The starting design is a nanobody modelled against a YlbF family regulator from Bacillota, and it holds on mainly through its CDR3 loop. Nothing here comes from a binding experiment: structures and outcomes alike are computed.

Target: MNAYDKGTELARALKESDEFKALGKARRELDTDAGARDMVKDFLRKQMEMQIEVMSGKADVKAKQDSLQKLGELLSLNARARDYISAYFRFQQVMQDIYKMIGDAVGEGMDPFAEK

Starting nanobody: DVQLVESGGGLVNPGGSLRLSCAASGRTISDDDMGWFRQAPGKEREFVVAIDWRGKTYDAVSLEGRFTISRDNAKNTVYLQINSLRPEDTAVYYCASIEILGRIGGHFLYFIDYWGQGTLVTVSS

This is the structural model for those sequences.
């Protein structure tokens, strides 16, 4: 069985996972509440901006982390917004775990700076 | 009602160690993420360490690994082991039931569900 067949099996497993189903359910409920959806969009945009700054090694991320944590506390007062954010990050963790598994398996060959 | 009750605080000498306990009632915490926070006099409450429901731990980088969280689900209890105590560790220590969202760089993002009542740790100067 080749890598493409296994990739198809992986994609199917992800779509059938409890984490992905929870995200889908939370998205459908979020779509019924424009205010909650706006809060989620704002939170995720700011989280993404902070992630980029961390990766670039720039800026005082402590202040941005504190601001984002405070925004999250306000967001969590809306059940639909909270449920979506929780499901979103849980599924992102699943994807990161899988990326790490793949990267660990093939990383030595892909890094010309590695010393065996 | 959900209650988190911390214990084990007290007066300790610098360089010493202390183990705090957080007993939960009204809720089984085996499916929860749990955290420890502290609030020094005149300061805002700050994150110390957390453990997720799978047992993975998350700690504040600035605390240099001196703080270790563990849990005993059979006793519905979490613990905080504090080593190499310093006067700046003087604070009220709180446990909390939380939901861990993730880590971005050296920073940790979470929701808080329930706070404990707090226990005072005083490190003599």
């Amino acid at each position: 069985m080749n890598a493409y067949d296994k990739g198809t099996e992986l994609a199917r497993a992800l779509k059938e996972s409890d984490e992905f189903k929870a995200l889908g359910k939370a998205r459908r409920e979020l779509d019924t509440d424009a205010g909650a959806r706006d809060m989620v969009k704002d939170f995720l945009r700011k989280q993404m901006e902070m992630q980029i700054e961390v990766m670039s090694g720039k800026a005082d991320v402590k202040a941005k982390q504190d601001s984002l944590q405070k925004l999250g506390e306000l967001l969590s007062l809306n059940a639909r917004a909270r449920d979506y954010i929780s499901a979103y990050f849980r599924f992102q963790q699943v994807m990161q775990d899988i990326y790490k598994m793949i990267g660990d398996a093939v990383g030595e060959g892909m890094d010309p700076f590695a010393e065996k | 009602d959900v209650q988190l009750v911390e214990s084990g605080g007290g007066l300790v000498n610098p360089g010493g160690s202390l183990r705090l306990s957080c007993a939960a009632s009204g809720r089984t915490i085996s499916d929860d993420d749990m955290g420890w926070f502290r609030q020094a006099p005149g300061k805002e409450r700050e994150f110390v360490v957390a453990i997720d429901w799978r047992g993975k731990t998350y700690d504040a980088v600035s605390l240099e690994g001196r703080f270790t969280i563990s849990r005993d689900n059979a006793k519905n209890t979490v613990y905080l082991q504090i080593n190499s105590l310093r006067p700046e560790d003087t604070a009220v220590y709180y446990c909390a039931s939380i939901e861990i969202l993730g880590r971005i760089g050296g920073h940790f993002l979470y929701f808080i569900d329930y706070w404990g009542q707090g226990t005072l740790v005083t490190v003599s100067s």

Residues are numbered sequentially along each chain, with no antibody scheme. CDR3 lies across the target's helices, with E99 and D113 forming salt bridges to the target's R82. The binder's L101, I104, L109 and F111 supply nonpolar contact, while the backbones of F108 and Y110 hydrogen-bond to the target's Q65 and Q69. Each variant is built on the incumbent, the best design so far, and compared with it.

## R54K and Y110D

The binder's R54, in CDR2, grazes the target's Q93 and D97, while Y110 rests against the target's Q69. Do R54K and Y110D together improve predicted binding?

No, it declines, and both edits are dropped. No reliable pose emerges. An aspartate near the target's E73 might be repelled, but the two edits cannot be separated here.

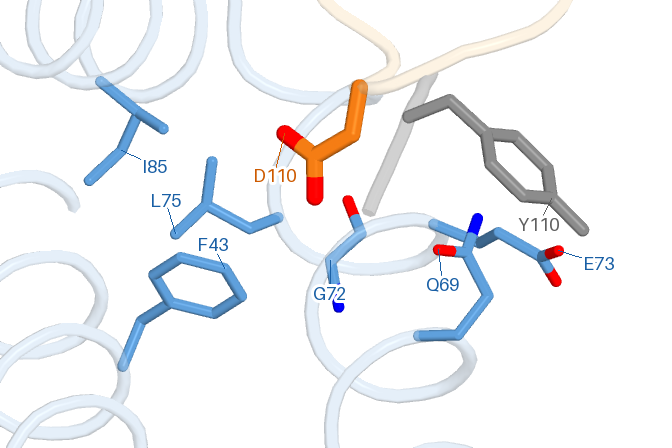
Y110D laid onto the earlier design's pose near the target's Q69, G72 and E73, with the old side chain gray, the new one orange and target residues blue. Dashes in these pictures mark polar contacts in a single prediction; the text goes by what most predictions agree on, which may be fewer bonds.

## I104V and Y110F

The binder's I104 sits against the target's Q47, M50 and Q51, and Y110 against Q69. Is a variant with I104V and Y110F predicted to be the better binder?

No, it is comparable, so the incumbent stays. The shorter valine loses the target's Q51, while phenylalanine keeps only the backbone bond to Q69. Neither the extra methyl nor the hydroxyl seems essential in this pose.

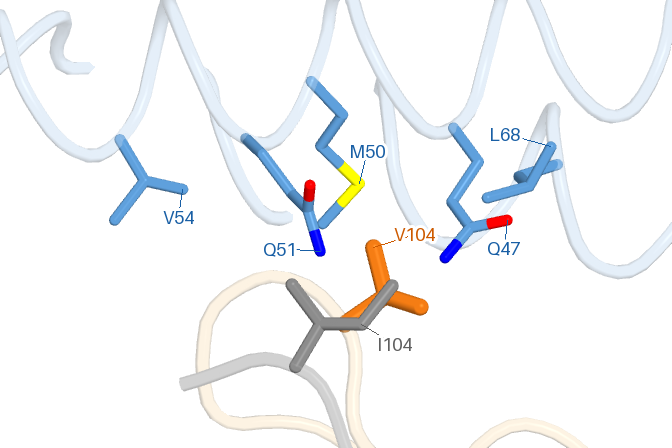
I104V beside the target's Q47, M50 and Q51.

## L101K and Y110K

The binder's L101 touches the target's I85 and F89, and Y110 holds Q69. Do L101K and Y110K do anything to predicted binding?

Not really, and neither is kept. The pose shifts: K101 still touches the target's I85 and hydrogen-bonds to S76, but K110 finds no lasting partner. The binder's D31 and W53 gain hydrogen bonds to the target's R90 and E19, perhaps offsetting contacts lost by I104 and H107.

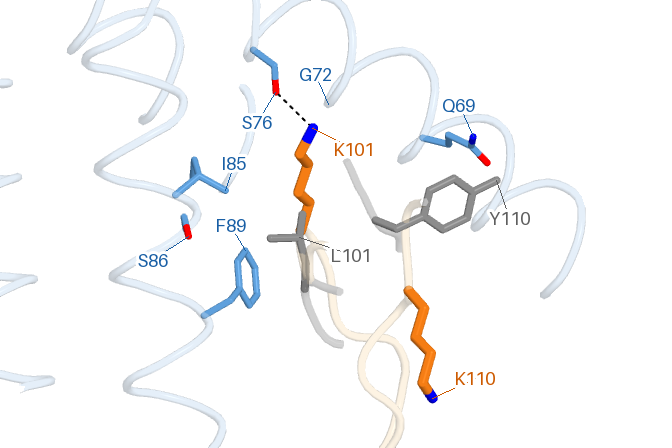
L101K and Y110K with the target's Q69, S76, I85 and F89.

## I100L and R103L

Neither I100 nor R103 in CDR3 has a consistent contact with the target. Going by the prediction, would I regret ordering I100L with R103L?

No, modelled binding improves, and this variant becomes the incumbent. L100 still has no stable contact, but L103 settles against the target's Q47 and F89, while the binder's L101 and I104 give up some contacts. Leucine plausibly suits that aromatic surface better than a charged arginine, though this pair alone cannot assign the credit.

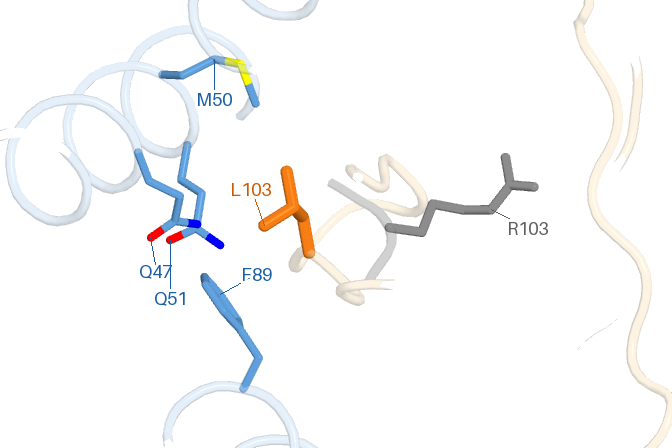
R103L beside the target's Q47 and F89.

## I104P

The binder's I104 now touches only the target's Q51. How is I104P expected to bind compared with the incumbent?

More tightly, so proline is carried forward. It keeps the target's Q51 and adds F89. The binder's E99 also gains a salt bridge to the target's R90, and L101 meets I85 and S86, although L109 leaves L68. Proline restricts the backbone, which may hold the loop in a shape that fits these helices.

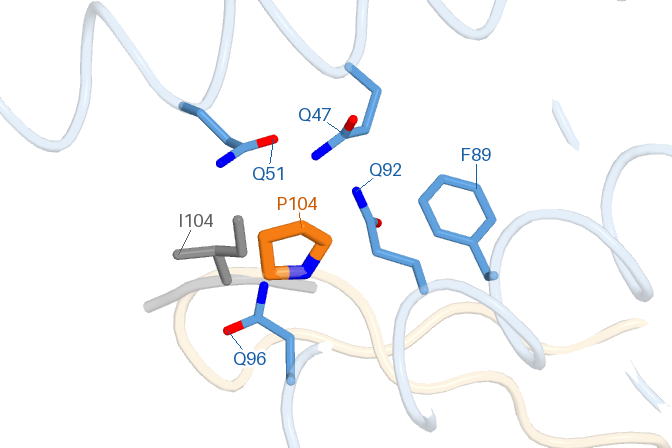
I104P among the target's Q47, Q51, F89 and Q92.

## I112P

The binder's I112 only brushes the target's R82. Does a proline here, I112P, improve predicted binding?

No, it declines, and isoleucine stays. The pose moves, the binder's D113 loses its salt bridge to the target's R82, and L109 loses Q69. P112 makes no steady contact, and probably forces an awkward backbone shape on its neighbours.

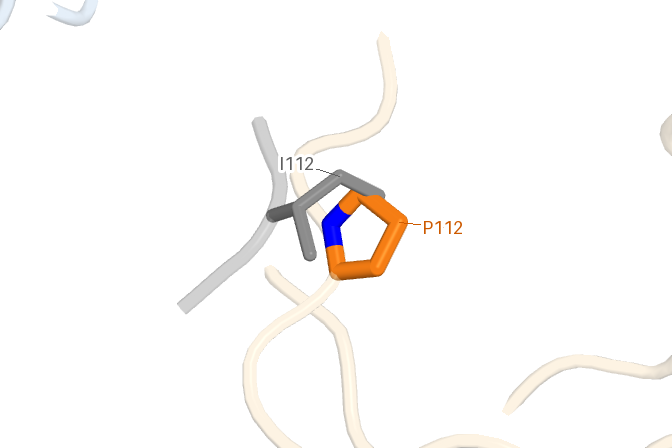
I112P, with no target residue close enough to be drawn.

## Y110E

The binder's Y110 meets the target's Q69 through both side chain and backbone. Is Y110E predicted to be the better binder?

No, it is predicted to be far worse and is discarded. The complex has no dependable pose. As with the earlier aspartate, repulsion from the target's E73 is a reasonable guess, and this time the acid is the only edit.

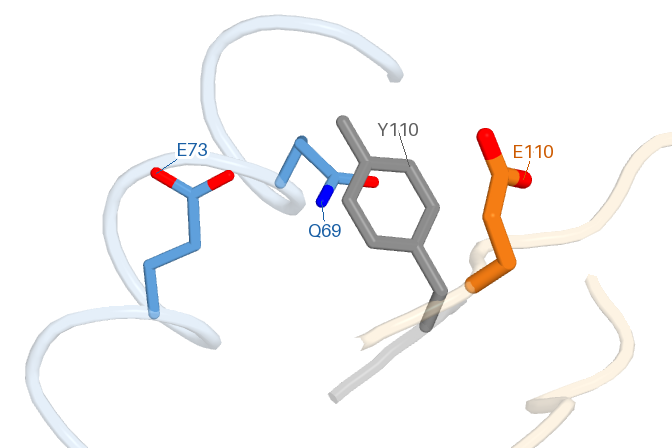
Y110E with the target's Q69 and E73.

## P104F

The binder's P104 lies against the target's Q51 and F89. Does P104F do anything to predicted binding?

Yes, it weakens it greatly, so proline remains. Phenylalanine keeps the target's F89 but loses Q51. Some contacts appear elsewhere, yet the binder's L103 comes off the target's F89 and H107 off M50. The bulky ring may crowd its neighbours while giving up proline's backbone restraint.

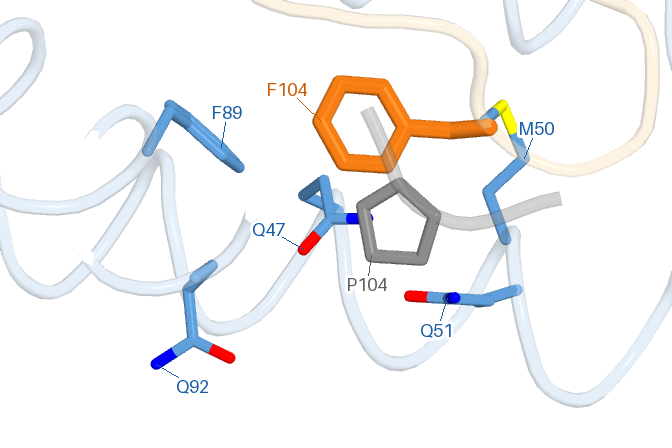
P104F near the target's M50, Q51 and F89.

## G102N

The binder's G102 makes only glancing contact with the target's F89. Would the prediction make me regret ordering G102N?

No, computed binding improves, making this the incumbent. Asparagine just skims the target's F89 and Q93. The binder's P104 gains the target's Q92, while F108 loses its backbone bond to Q65. These contacts hardly explain the gain; replacing a flexible glycine may steady the loop.

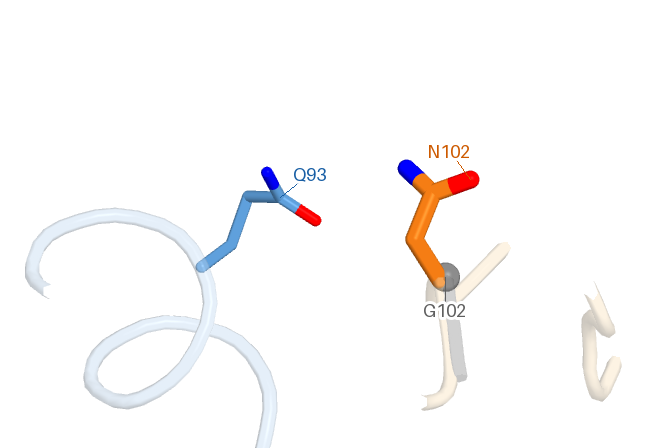
G102N beside the target's Q93.

## E99D and Y110D

The binder's E99 forms salt bridges with the target's R82 and R90 and a hydrogen bond with S86, while Y110 holds Q69. How is a variant with E99D and Y110D expected to bind?

Far more weakly than the incumbent, and both edits are dropped. No trustworthy pose is found. D99 may be too short to span the arginines, but an acid at 110 could account for the loss by itself.

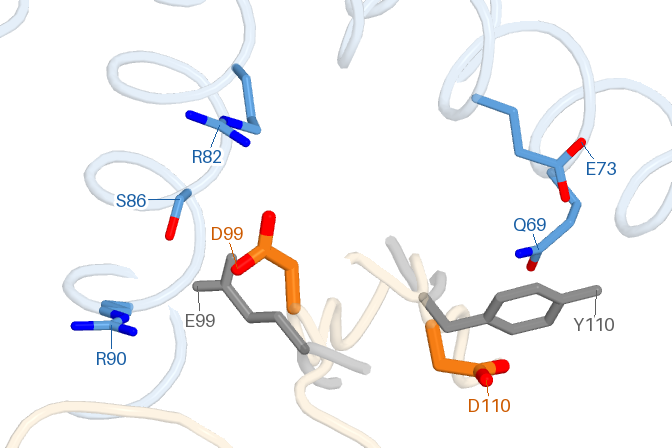
E99D and Y110D with the target's Q69, E73, R82, S86 and R90.

## L109Y

The binder's L109 nestles against the target's F43 and Q69. Does L109Y improve predicted binding?

No, it falls sharply, and leucine stays. Tyrosine keeps both partners and adds a hydrogen bond to the backbone of the target's G72. However, the binder's F111 trades G72 for L75, and P104 loses the target's Q92. The larger ring may displace its neighbours, though the contacts alone do not explain so large a drop.

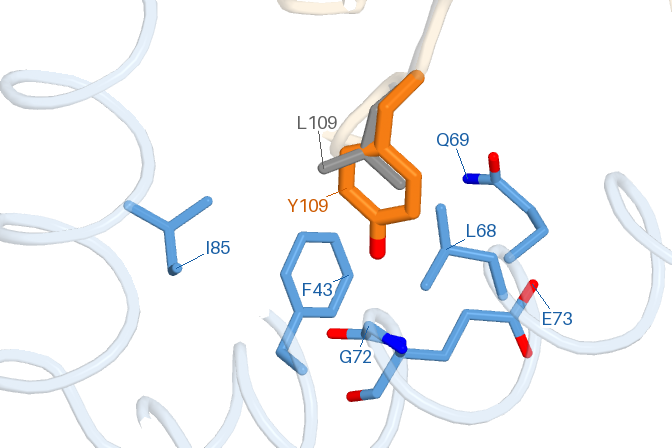
L109Y among the target's F43, Q69 and G72.

## P104A

In the incumbent, P104 is surrounded by the target's Q47, Q51, F89 and Q92. Is P104A predicted to be the better binder?

No, it is predicted to be worse and is not kept. Alanine scarcely reaches the target's Q51 and leaves the rest. Smallness is apparently not enough: proline probably offers both a ring that fills the space and a fixed backbone.

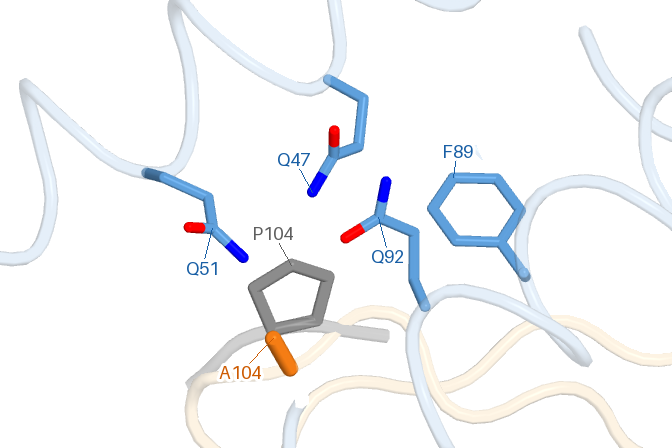
P104A with the target's Q47, Q51, F89 and Q92.

## E99Q and F111Q

The binder's E99 bridges the target's R82 and R90, while F111 covers G72, S76, R82 and I85. Do E99Q and F111Q do anything to predicted binding?

Yes, they weaken it severely, and the incumbent stands. The nanobody takes a different pose, where Q99 has no regular partner and Q111 touches only the target's R82. Losing the charge, the aromatic surface or both could be responsible.

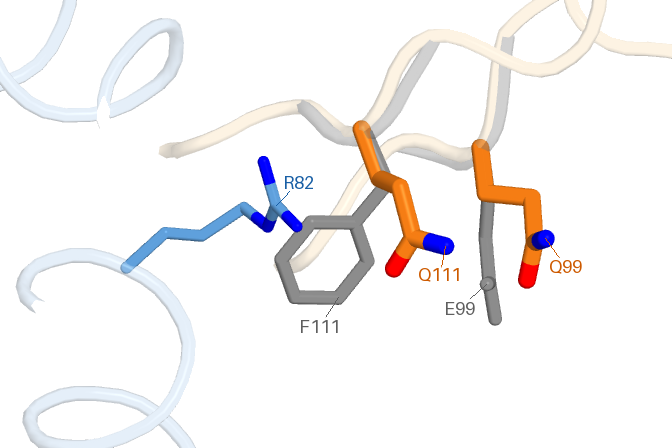
F111Q and E99Q near the target's R82, with the old binder laid onto the new pose.

## Y110H

The binder's Y110 still leans on the target's Q69 and bonds to it through the backbone. Is Y110H an order I'd regret, judging by the prediction?

Probably, as modelled binding gets worse, so tyrosine stays. Histidine preserves those contacts and adds another hydrogen bond to the target's Q69, while the binder's P104 loses Q92. The local contacts do not explain the decline, and an extra hydrogen bond need not be a net gain.

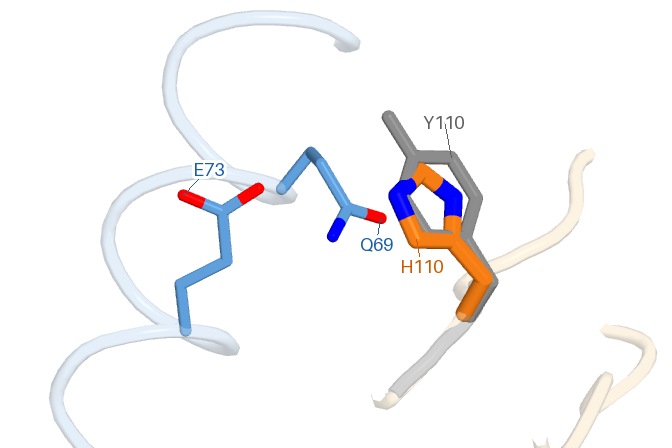
Y110H beside the target's Q69 and E73.

## H107L

The binder's H107 rests against the target's M50 and Q65. How is H107L expected to bind compared with the incumbent?

About equally, so it is not adopted. Leucine keeps both partners and adds the target's L68. Elsewhere, the binder's R54 gains a salt bridge to the target's D97, while framework E44 loses one to K70. Gains and losses may cancel, and this partly nonpolar patch seems to accept either side chain.

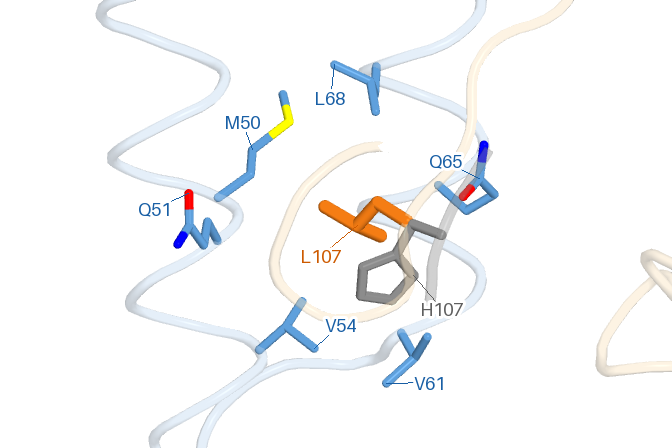
H107L with the target's M50, Q65 and L68.

## L103R

The binder's L103 lies against the target's F89. Does restoring the original arginine, L103R, improve predicted binding?

No, it drops steeply, and leucine is retained. Arginine again finds no lasting contact, and the binder's E99 loses its salt bridge to the target's R90. With L100 unchanged, this isolates position 103 and suggests that nonpolar contact with the target's F89 helps seat the loop.

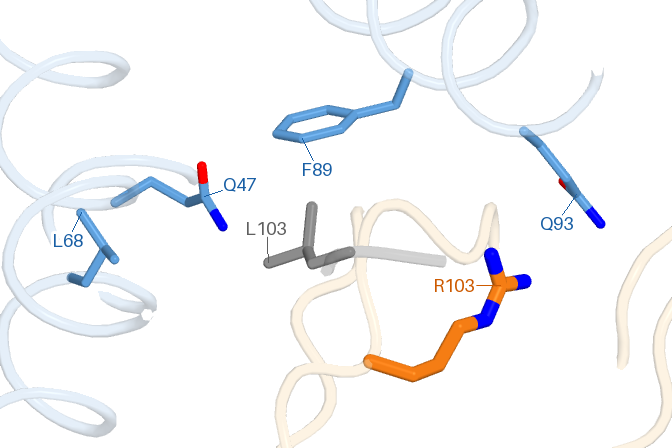
L103R near the target's Q47, F89 and Q93.

## What this target wants

The best design overall carries I100L, G102N, R103L and I104P. It is predicted to bind far better than the start, with a confidently modelled interface.

Final nanobody: DVQLVESGGGLVNPGGSLRLSCAASGRTISDDDMGWFRQAPGKEREFVVAIDWRGKTYDAVSLEGRFTISRDNAKNTVYLQINSLRPEDTAVYYCASIELLNLPGGHFLYFIDYWGQGTLVTVSS

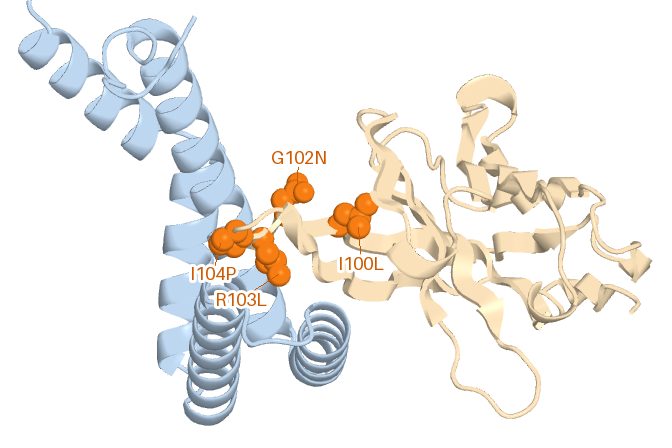
The whole final complex, with the target pale blue, the binder pale orange and side chains that differ from the start as orange spheres.

The predictions favor a CDR3 with leucine at 103 and proline at 104, both against the target's F89, and asparagine over glycine at 102. They also favor leucine over tyrosine at 109, beside the target's F43 and Q69. Position 107 accepts histidine or leucine, and L100 has no demonstrated role of its own.

In the model, the binder's acidic E99 and D113 meet the target's R82, with E99 also reaching R90, while L101 and F111 provide nonpolar cover around the target's I85. These look worth keeping, though none was edited alone. Tyrosine at 110 holds the target's Q69; phenylalanine and lysine were tolerated there only in paired edits on the starting design.

The predictions argue against acids or histidine at 110, arginine at 103, phenylalanine or alanine at 104, and proline at 112.